Shaping a nanobody against a Bacteroidales DUF3408 domain-containing protein

Target sequence: MKTEPKATRSKTKKIKNSSDYREVFLTNTQASNRSHVYIDREIVDCIKRYLPIIAPGVSVSGYLSNIFKDHIQCHWNKIHELYINESVKPLKRM

Starting nanobody sequence: QVQLVESGGGLVRTGGSLRLSCAASGSTSSIRYFKWYRQAPGLQREWIATIPRYSPIDYASSVEGRFTGSRENEETVYLYLNNLEPEDTAVYYCEVGVGIDARSYWGQGTQVTVSS

Predicted structure:
Amino acid sequence: MKTEPKATRSKTKKIKNSSDYREVFLTNTQASNRSHVYIDREIVDCIKRYLPIIAPGVSVSGYLSNIFKDHIQCHWNKIHELYINESVKPLKRM
Amino acid sequence: QVQLVESGGGLVRTGGSLRLSCAASGSTSSIRYFKWYRQAPGLQREWIATIPRYSPIDYASSVEGRFTGSRENEETVYLYLNNLEPEDTAVYYCEVGVGIDARSYWGQGTQVTVSS
């Protein structure tokens, strides 16, 4: 509680703030082993415009790694379902 | 610390609809996703839907098109169950993933019973 009263509840939105976006995506995460992939230039150019402003200490690769990790963690059940469904299909000859 | 309460279960006829809800309390700002599961007697728990904070909702293929998840706010999500069949009879559970490690917290479940 620690609210500070006030008549309406719109102030409670600040305790549900977007700080979690920073914790999930804008942390400086070091990777010990990295790999290269090609990504659409428009996407990377967009990130290069905003990332140095909102999180100067976070590299583009670190930011992308955070995004991909979040995606995999959140969507693992569906990814697993897709994997199982496809892995039991017969191998097709060319 | 997060605590969950599911509600909205009940008895409905085949073809009917229900809205389940999952309400979280405690440190809800660190919730990364809600998940819905169900478990019928004698069967393994089955994943139904995932409602992530920052990305689109996933559905198990067995319920896609009939079940719809939604997020009301950071602490509460719904699962709309439509065109219910007797095989949808189960206890429905909500799970949340919390923090960077996505630590799991579970509710006690709500019973859905579909009669012919």
């Amino acid at each position: 509680m620690k609210t500070e009263p006030k008549a309406t509840r719109s102030k409670t939105k600040k305790i549900k703030n977007s700080s979690d976006y920073r914790e999930v995506f804008l942390t400086n995460t070091q990777a010990s082993n990295r790999s290269h992939v090609y990504i659409d230039r428009e996407i990377v150019d967009c990130i290069k415009r905003y990332l140095p402003i909102i999180a100067p200490g976070v590299s583009v690769s670190g930011y992308l790694s955070n995004i991909f990790k979040d995606h995999i963690q959140c969507h693992w059940n569906k990814i697993h379902e897709l994997y199982i469904n496809e892995s039991v299909k017969p191998l097709k000859r060319m | 610390q997060v605590q969950l309460v599911e509600s909205g279960g009940g008895l409905v006829r085949t073809g009917g609809s229900l809205r389940l809800s999952c309400a979280a309390s405690g440190s809800t700002s660190s919730i990364r996703y809600f998940k819905w599961y169900r478990q019928a007697p004698g069967l393994q728990r089955e994943w139904i839907a995932t409602i992530p904070r920052y990305s689109p909702i996933d559905y198990a293929s067995s319920v896609e098109g009939r079940f719809t998840g939604s997020r009301e706010n950071e602490e509460t999500v719904y699962l709309y169950l439509n065109n219910l069949e007797p095989e949808d009879t189960a206890v429905y559970y909500c799970e949340v993933g919390v923090g960077i490690d996505a630590r799991s917290y579970w509710g006690q479940g709500t019973q859905v019973t579909v009669s012919s």

The site is mostly helical and joins two stretches of the target, Asn17 to Thr27 and Lys69 to Glu81. The nanobody meets it with its three CDR loops and some framework residues, numbered sequentially rather than by an antibody scheme. Every structure and binding verdict here comes from computation, not experiment. Each variant is built on the best design so far and compared with it, and changes are always to the nanobody.

Nanobody Asp58, in CDR2, hydrogen-bonds to target His75 and rests against His75 and Lys78, while Ala102, in CDR3, has no steady contact. Do Asp58Glu and Ala102Gly strengthen or weaken the predicted complex? They weaken it. No reliable binding arrangement emerges, so the longer acid and the more flexible loop are both suspects.

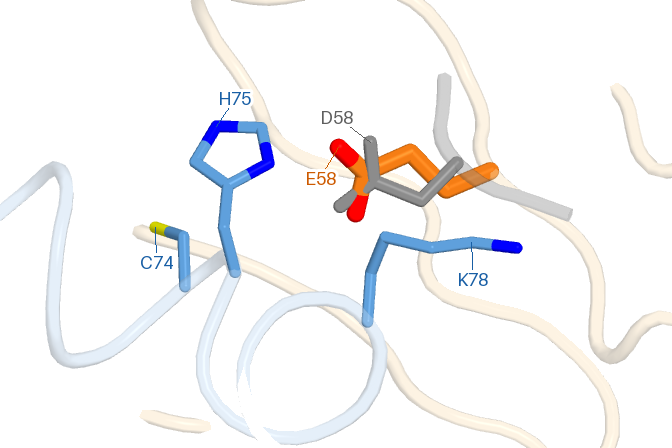
Asp58Glu near target Cys74, His75 and Lys78, with the old side chain gray, the new one orange and target residues blue. Throughout, dashed lines are the polar contacts of just the one model drawn; only those that persist from model to model count as bonds in the text.

Lys35, in CDR1, hydrogen-bonds to target Asn77. Tyr54, in CDR2, lies against target Tyr21 and Phe25 and hydrogen-bonds to the Tyr21 backbone. Is the Lys35Arg, Tyr54Val variant predicted to bind worse? Yes, and its placement is uncertain. Valine may be too short to replace the ring, or arginine too bulky.

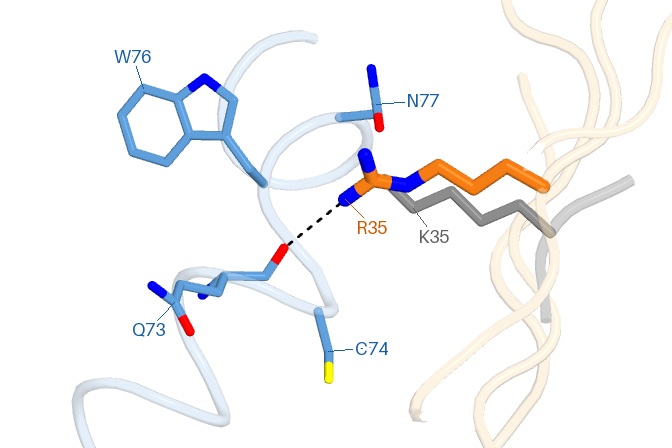
Lys35Arg near target Gln73, Cys74, Trp76 and Asn77.

Ile100, in CDR3, leans on target Glu23. Does Ile100Lys, with Tyr54His at that aromatic contact, improve predicted recognition? No, it is about the same. His54 only grazes target Asp20, and nanobody Pro52 loses its contact with target Cys74. Lys100 hydrogen-bonds to target Thr27 and the Glu23 backbone but nears the like-charged Lys69. Gains and losses may cancel.

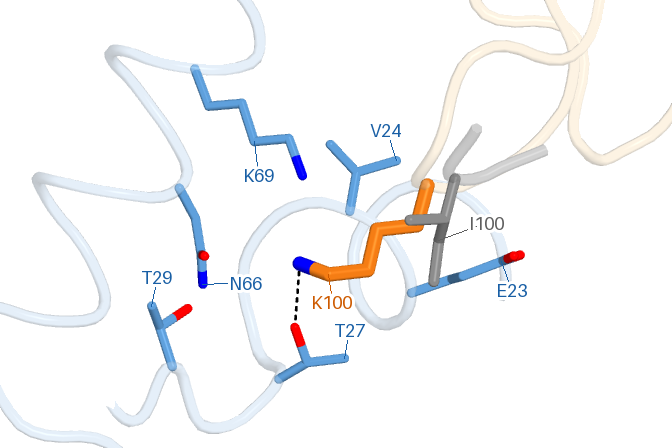
Ile100Lys near target Glu23, Thr27 and Lys69.

Arg32, in CDR1, forms a salt bridge with target Asp70 and a hydrogen bond with Gln73. Does Arg32Leu strengthen or weaken the modelled complex? It does neither. Leucine settles against target Val24, and nanobody Ile100 gains a backbone hydrogen bond to Gln73, perhaps offsetting the lost polar contacts.

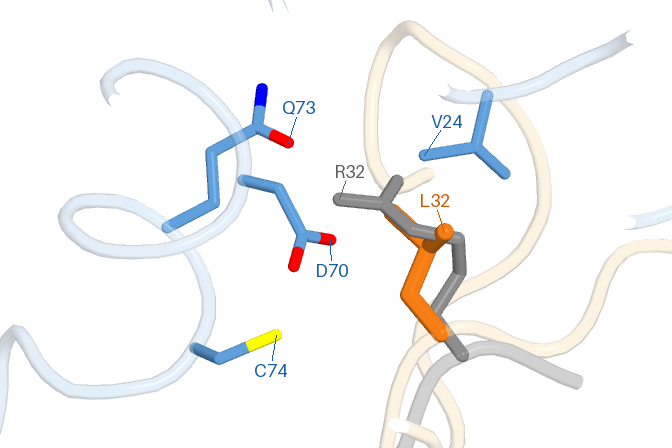
Arg32Leu near target Val24, Asp70 and Gln73.

In CDR2, Pro52 rests on target Cys74 and Pro56 brushes His75. Is the Pro52Glu, Pro56Leu variant expected to bind worse? Yes, far worse, with no dependable fit. Removing both prolines may loosen the loop, and a charge may sit poorly against cysteine.

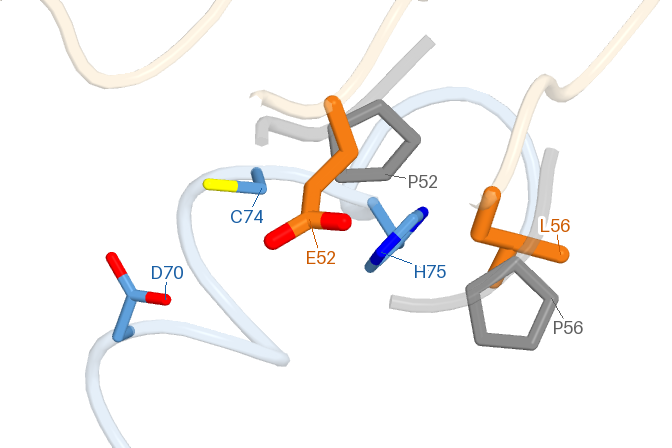
Pro52Glu and Pro56Leu near target Asp70, Cys74 and His75.

Thr50, in CDR2, lightly touches target Cys74 and Asn77. Does Thr50Phe improve predicted recognition? No, recognition worsens greatly, and the nanobody cannot be placed with confidence. This single change suggests there is no room for a ring here.

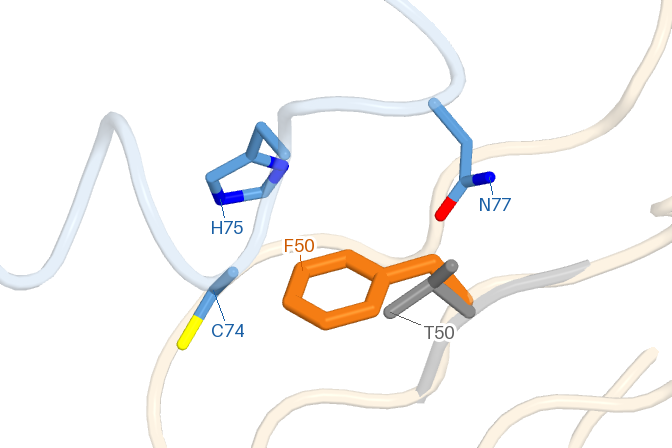
Thr50Phe, overlaid on the earlier design's pose, near target Cys74, His75 and Asn77.

Tyr33, in CDR1, presses on target Cys74, which Thr50 only skims. Do Tyr33Leu and Thr50Gly strengthen or weaken the predicted complex? They do neither. Leucine still covers Cys74, glycine has no steady contact, and nanobody Tyr54 loses its hold on target Tyr21. Nonpolar cover may be enough at 33, and the threonine seems dispensable.

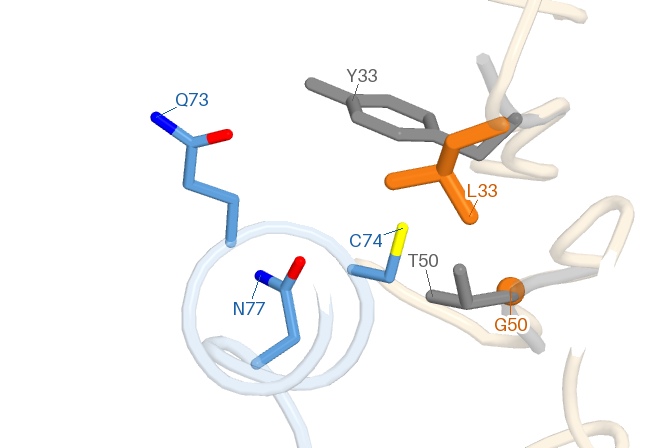
Tyr33Leu and Thr50Gly near target Gln73, Cys74 and Asn77.

Thr50 sits by target Cys74 and Asn77, and Asp58 engages His75 and Lys78. Is the Thr50Phe, Asp58Asn variant predicted to bind worse? Yes, far worse, without a credible placement. Thr50Phe does that alone, so little can be learned about the asparagine.

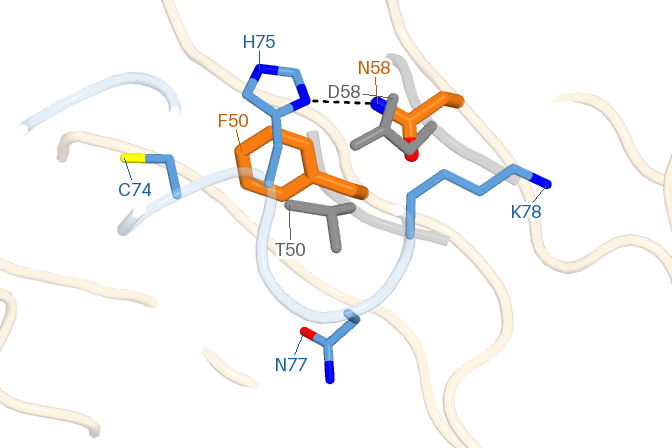
Thr50Phe and Asp58Asn near target Cys74, His75, Asn77 and Lys78.

Does Tyr33Phe, which removes the hydroxyl from the ring on target Cys74, improve predicted recognition? No, it is essentially unaffected. Phenylalanine keeps the contact, so the hydroxyl appears to add little.

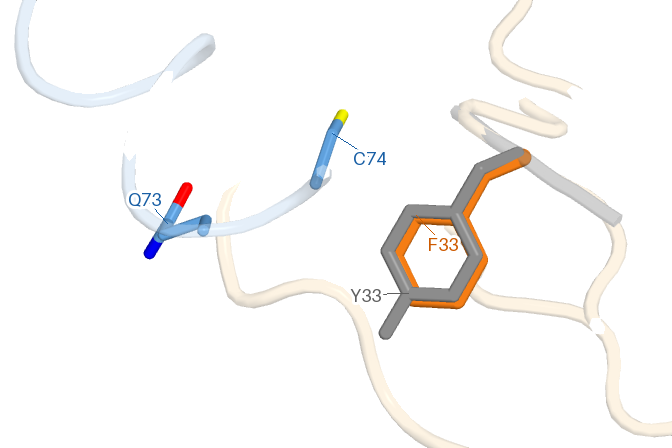
Tyr33Phe near target Gln73 and Cys74.

Does Arg32Val, replacing the partner of target Asp70 and Gln73, strengthen or weaken the modelled complex? It does neither. Valine meets target Val24, and CDR3 gains contacts: Ile100 against target Lys69, Asp101 in a salt bridge with it, and Ala102 against Gln73. As with leucine, other contacts seem to compensate.

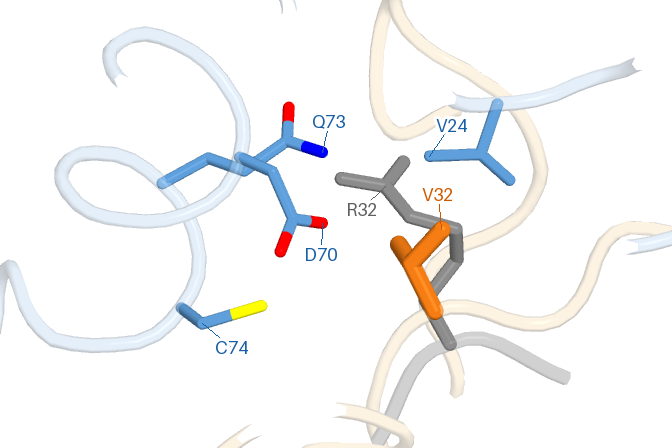
Arg32Val near target Val24, Asp70 and Gln73.

Thr50 just reaches target Cys74 and Asn77, and Pro56 just reaches His75. Is the Thr50Val, Pro56Ser variant expected to bind worse? No, it is better, and both changes are carried forward. Val50 grazes Cys74 and His75, Ser56 grazes His75, and nanobody Asp58 no longer rests on His75. These contacts do not explain the gain, and neither change can be credited alone.

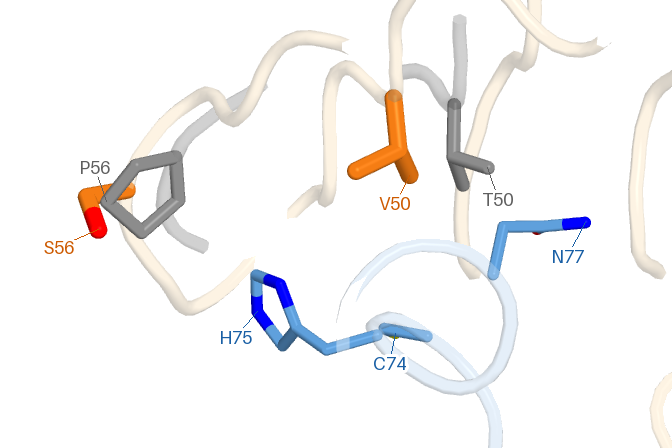
Thr50Val and Pro56Ser near target Cys74, His75 and Asn77.

In CDR1, Ser30 now brushes target Asp20 and Glu23, while Tyr33 covers Cys74. Do Ser30Thr and Tyr33Asn improve predicted recognition? No, it worsens sharply, leaving no reliable arrangement. Since leucine and phenylalanine are tolerated at 33, the small polar asparagine is the likelier cause, though it is not tested alone.

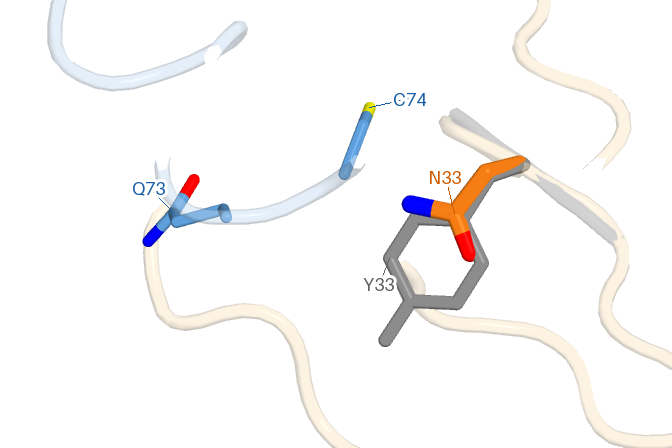
Tyr33Asn, overlaid on the earlier design's pose, near target Gln73 and Cys74.

Arg53, in CDR2, lies against target Asp20 and forms a salt bridge with it, while Asp58 rests on Lys78. Do Arg53Asp and Asp58Glu strengthen or weaken the predicted complex? They weaken it greatly. Asp53 has no steady contact, Glu58 rests on target His75, and nanobody Ile100 gains a backbone hydrogen bond to Gln73. Charge reversal beside Asp20 is a plausible cause, but Asp58Glu also appears in an earlier weaker variant.

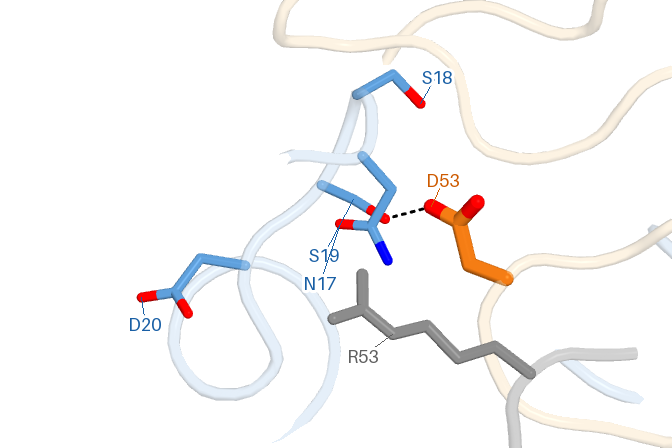
Arg53Asp near target Asn17, Ser18, Ser19 and Asp20.

In CDR3, Ile100 now skims target Glu23, Lys69 and Gln73, and Ala102 skims Gln73. Is the Ile100Leu, Ala102Val variant predicted to bind worse? No, it is better, and both changes are kept. Leu100 settles on target Val24 and Val102 on Gln73. Together they probably turn glancing contacts into closer packing.

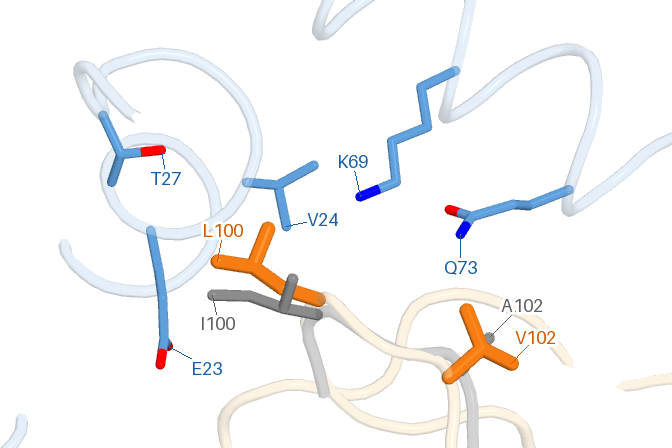
Ile100Leu and Ala102Val near target Glu23, Val24, Lys69 and Gln73.

Pro52 sits on target Cys74, and the backbone of Tyr59, also in CDR2, hydrogen-bonds to Lys78. Do Pro52Leu and Tyr59Trp improve predicted recognition? No, it becomes far worse, and the binding arrangement is uncertain. Either larger side chain could disturb the fit, although both variants lacking Pro52 fare badly.

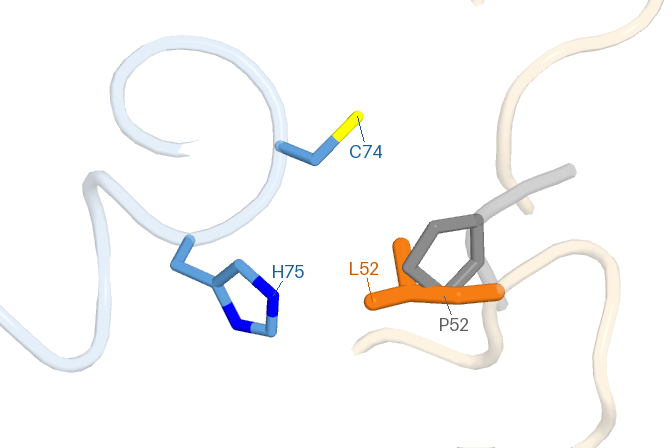
Pro52Leu near target Cys74 and His75.

Does Arg53Lys, at the salt bridge with target Asp20, strengthen or weaken the modelled complex? It does neither. Lysine makes only slight contact with Asp20, suggesting that a nearby positive charge suffices without a tight bridge.

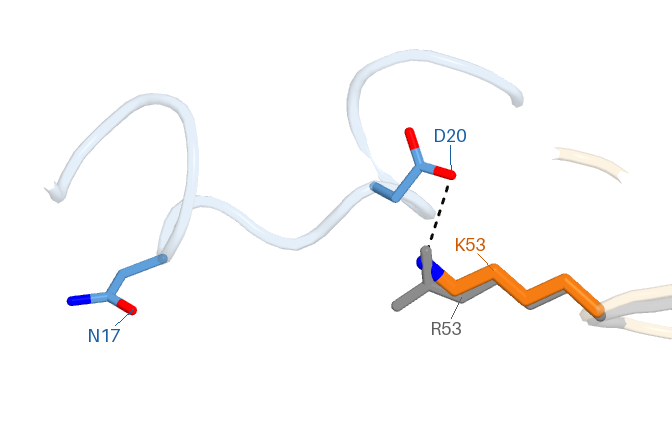
Arg53Lys near target Asn17 and Asp20.

Tyr54 touches target Tyr21 and Phe25 and bonds to the Tyr21 backbone, while Leu100 touches Val24. Is the Tyr54Phe, Leu100Ile variant expected to bind worse? No, it is about equivalent. Phe54 loses the hydrogen bond but lies against target Tyr21, Val24 and Phe25, and Ile100 leans on Glu23. The ring seems to matter more than its hydroxyl.

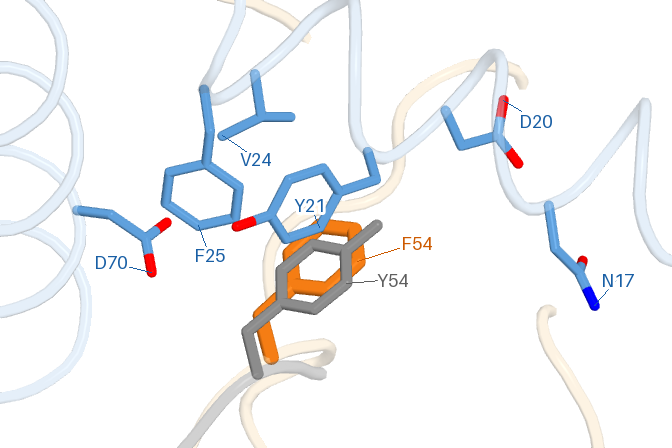
Tyr54Phe near target Tyr21, Val24 and Phe25.

Ser30 has no steady target contact in the best design so far. Does Ser30Val improve predicted recognition? Yes, and the change is carried forward. Valine nestles against target Asp20, Glu23 and Val24. The gain belongs to this one change, probably because it covers Val24 and the carbon portions of the two acidic side chains.

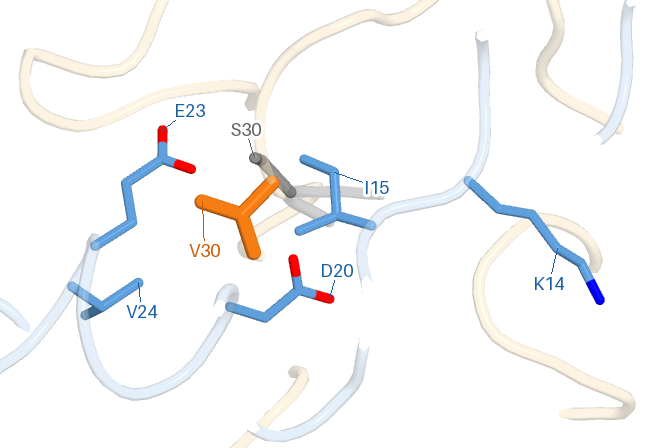
Ser30Val near target Asp20, Glu23 and Val24.

Val50 grazes target Cys74 and His75, and Asp58 rests on Lys78. Do Val50Asp and Asp58Tyr strengthen or weaken the predicted complex? They weaken it greatly, with no trustworthy placement. Burying a charge at 50 may be costly, as may swapping the acid beside Lys78 for a bulky ring.

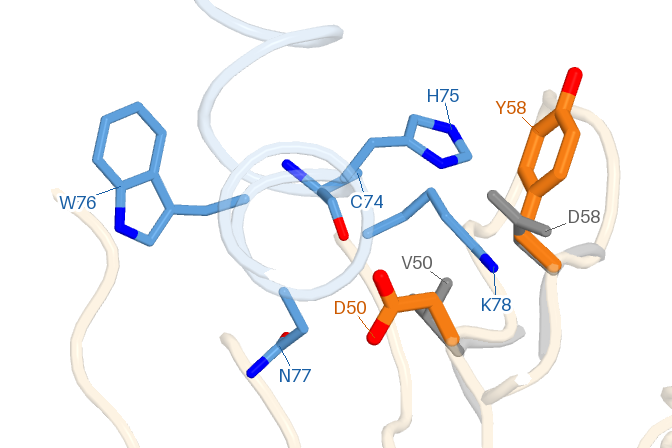
Val50Asp and Asp58Tyr, overlaid on the earlier design's pose, near target Cys74, His75, Asn77 and Lys78.

The best design overall carries Ser30Val, Thr50Val, Pro56Ser, Ile100Leu and Ala102Val. It is predicted to bind far better than the start, with moderate confidence in its interface.

Final nanobody sequence: QVQLVESGGGLVRTGGSLRLSCAASGSTSVIRYFKWYRQAPGLQREWIAVIPRYSSIDYASSVEGRFTGSRENEETVYLYLNNLEPEDTAVYYCEVGVGLDVRSYWGQGTQVTVSS

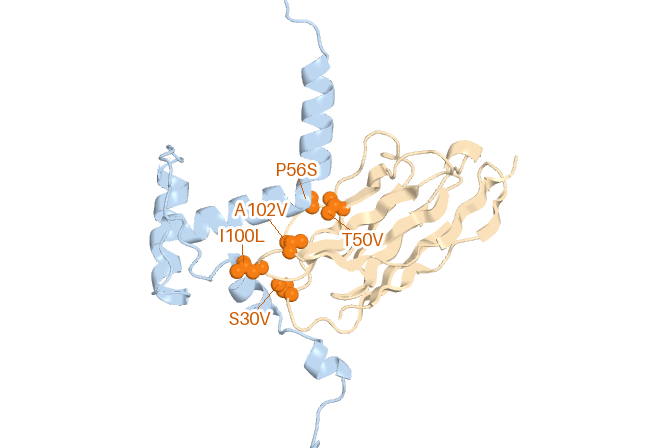
The final complex, with the target pale blue, the nanobody pale orange and side chains that differ from the start as orange spheres.

The predictions favor nonpolar cover around target Val24 and Cys74. On the nanobody, that means valine at 30, an aromatic ring at 54 facing target Tyr21 and Phe25, and a ring or leucine at 33 beside Pro52. Val50 with Ser56 and Leu100 with Val102 help as pairs, although the latter pair's contacts are not steady in the final model.

Polar contacts complete the modelled interface. Nanobody position 53 suits a positive charge near target Asp20, while Arg32, paired with target Asp70, can give way to leucine or valine. Nanobody Lys35 and Trp47 meet target Asn77, Ser55 bonds to His75, Asp58 and the Tyr59 backbone meet Lys78, Ser61 bonds to Glu81, and Asp101 pairs with Lys69. Most of these are never tested individually.

The clearest thing to avoid is a bulky ring at nanobody position 50. On evidence from paired changes only, the predictions also disfavor an acid at 50 or 53, a small polar residue at 33, and replacing Pro52 or Asp58.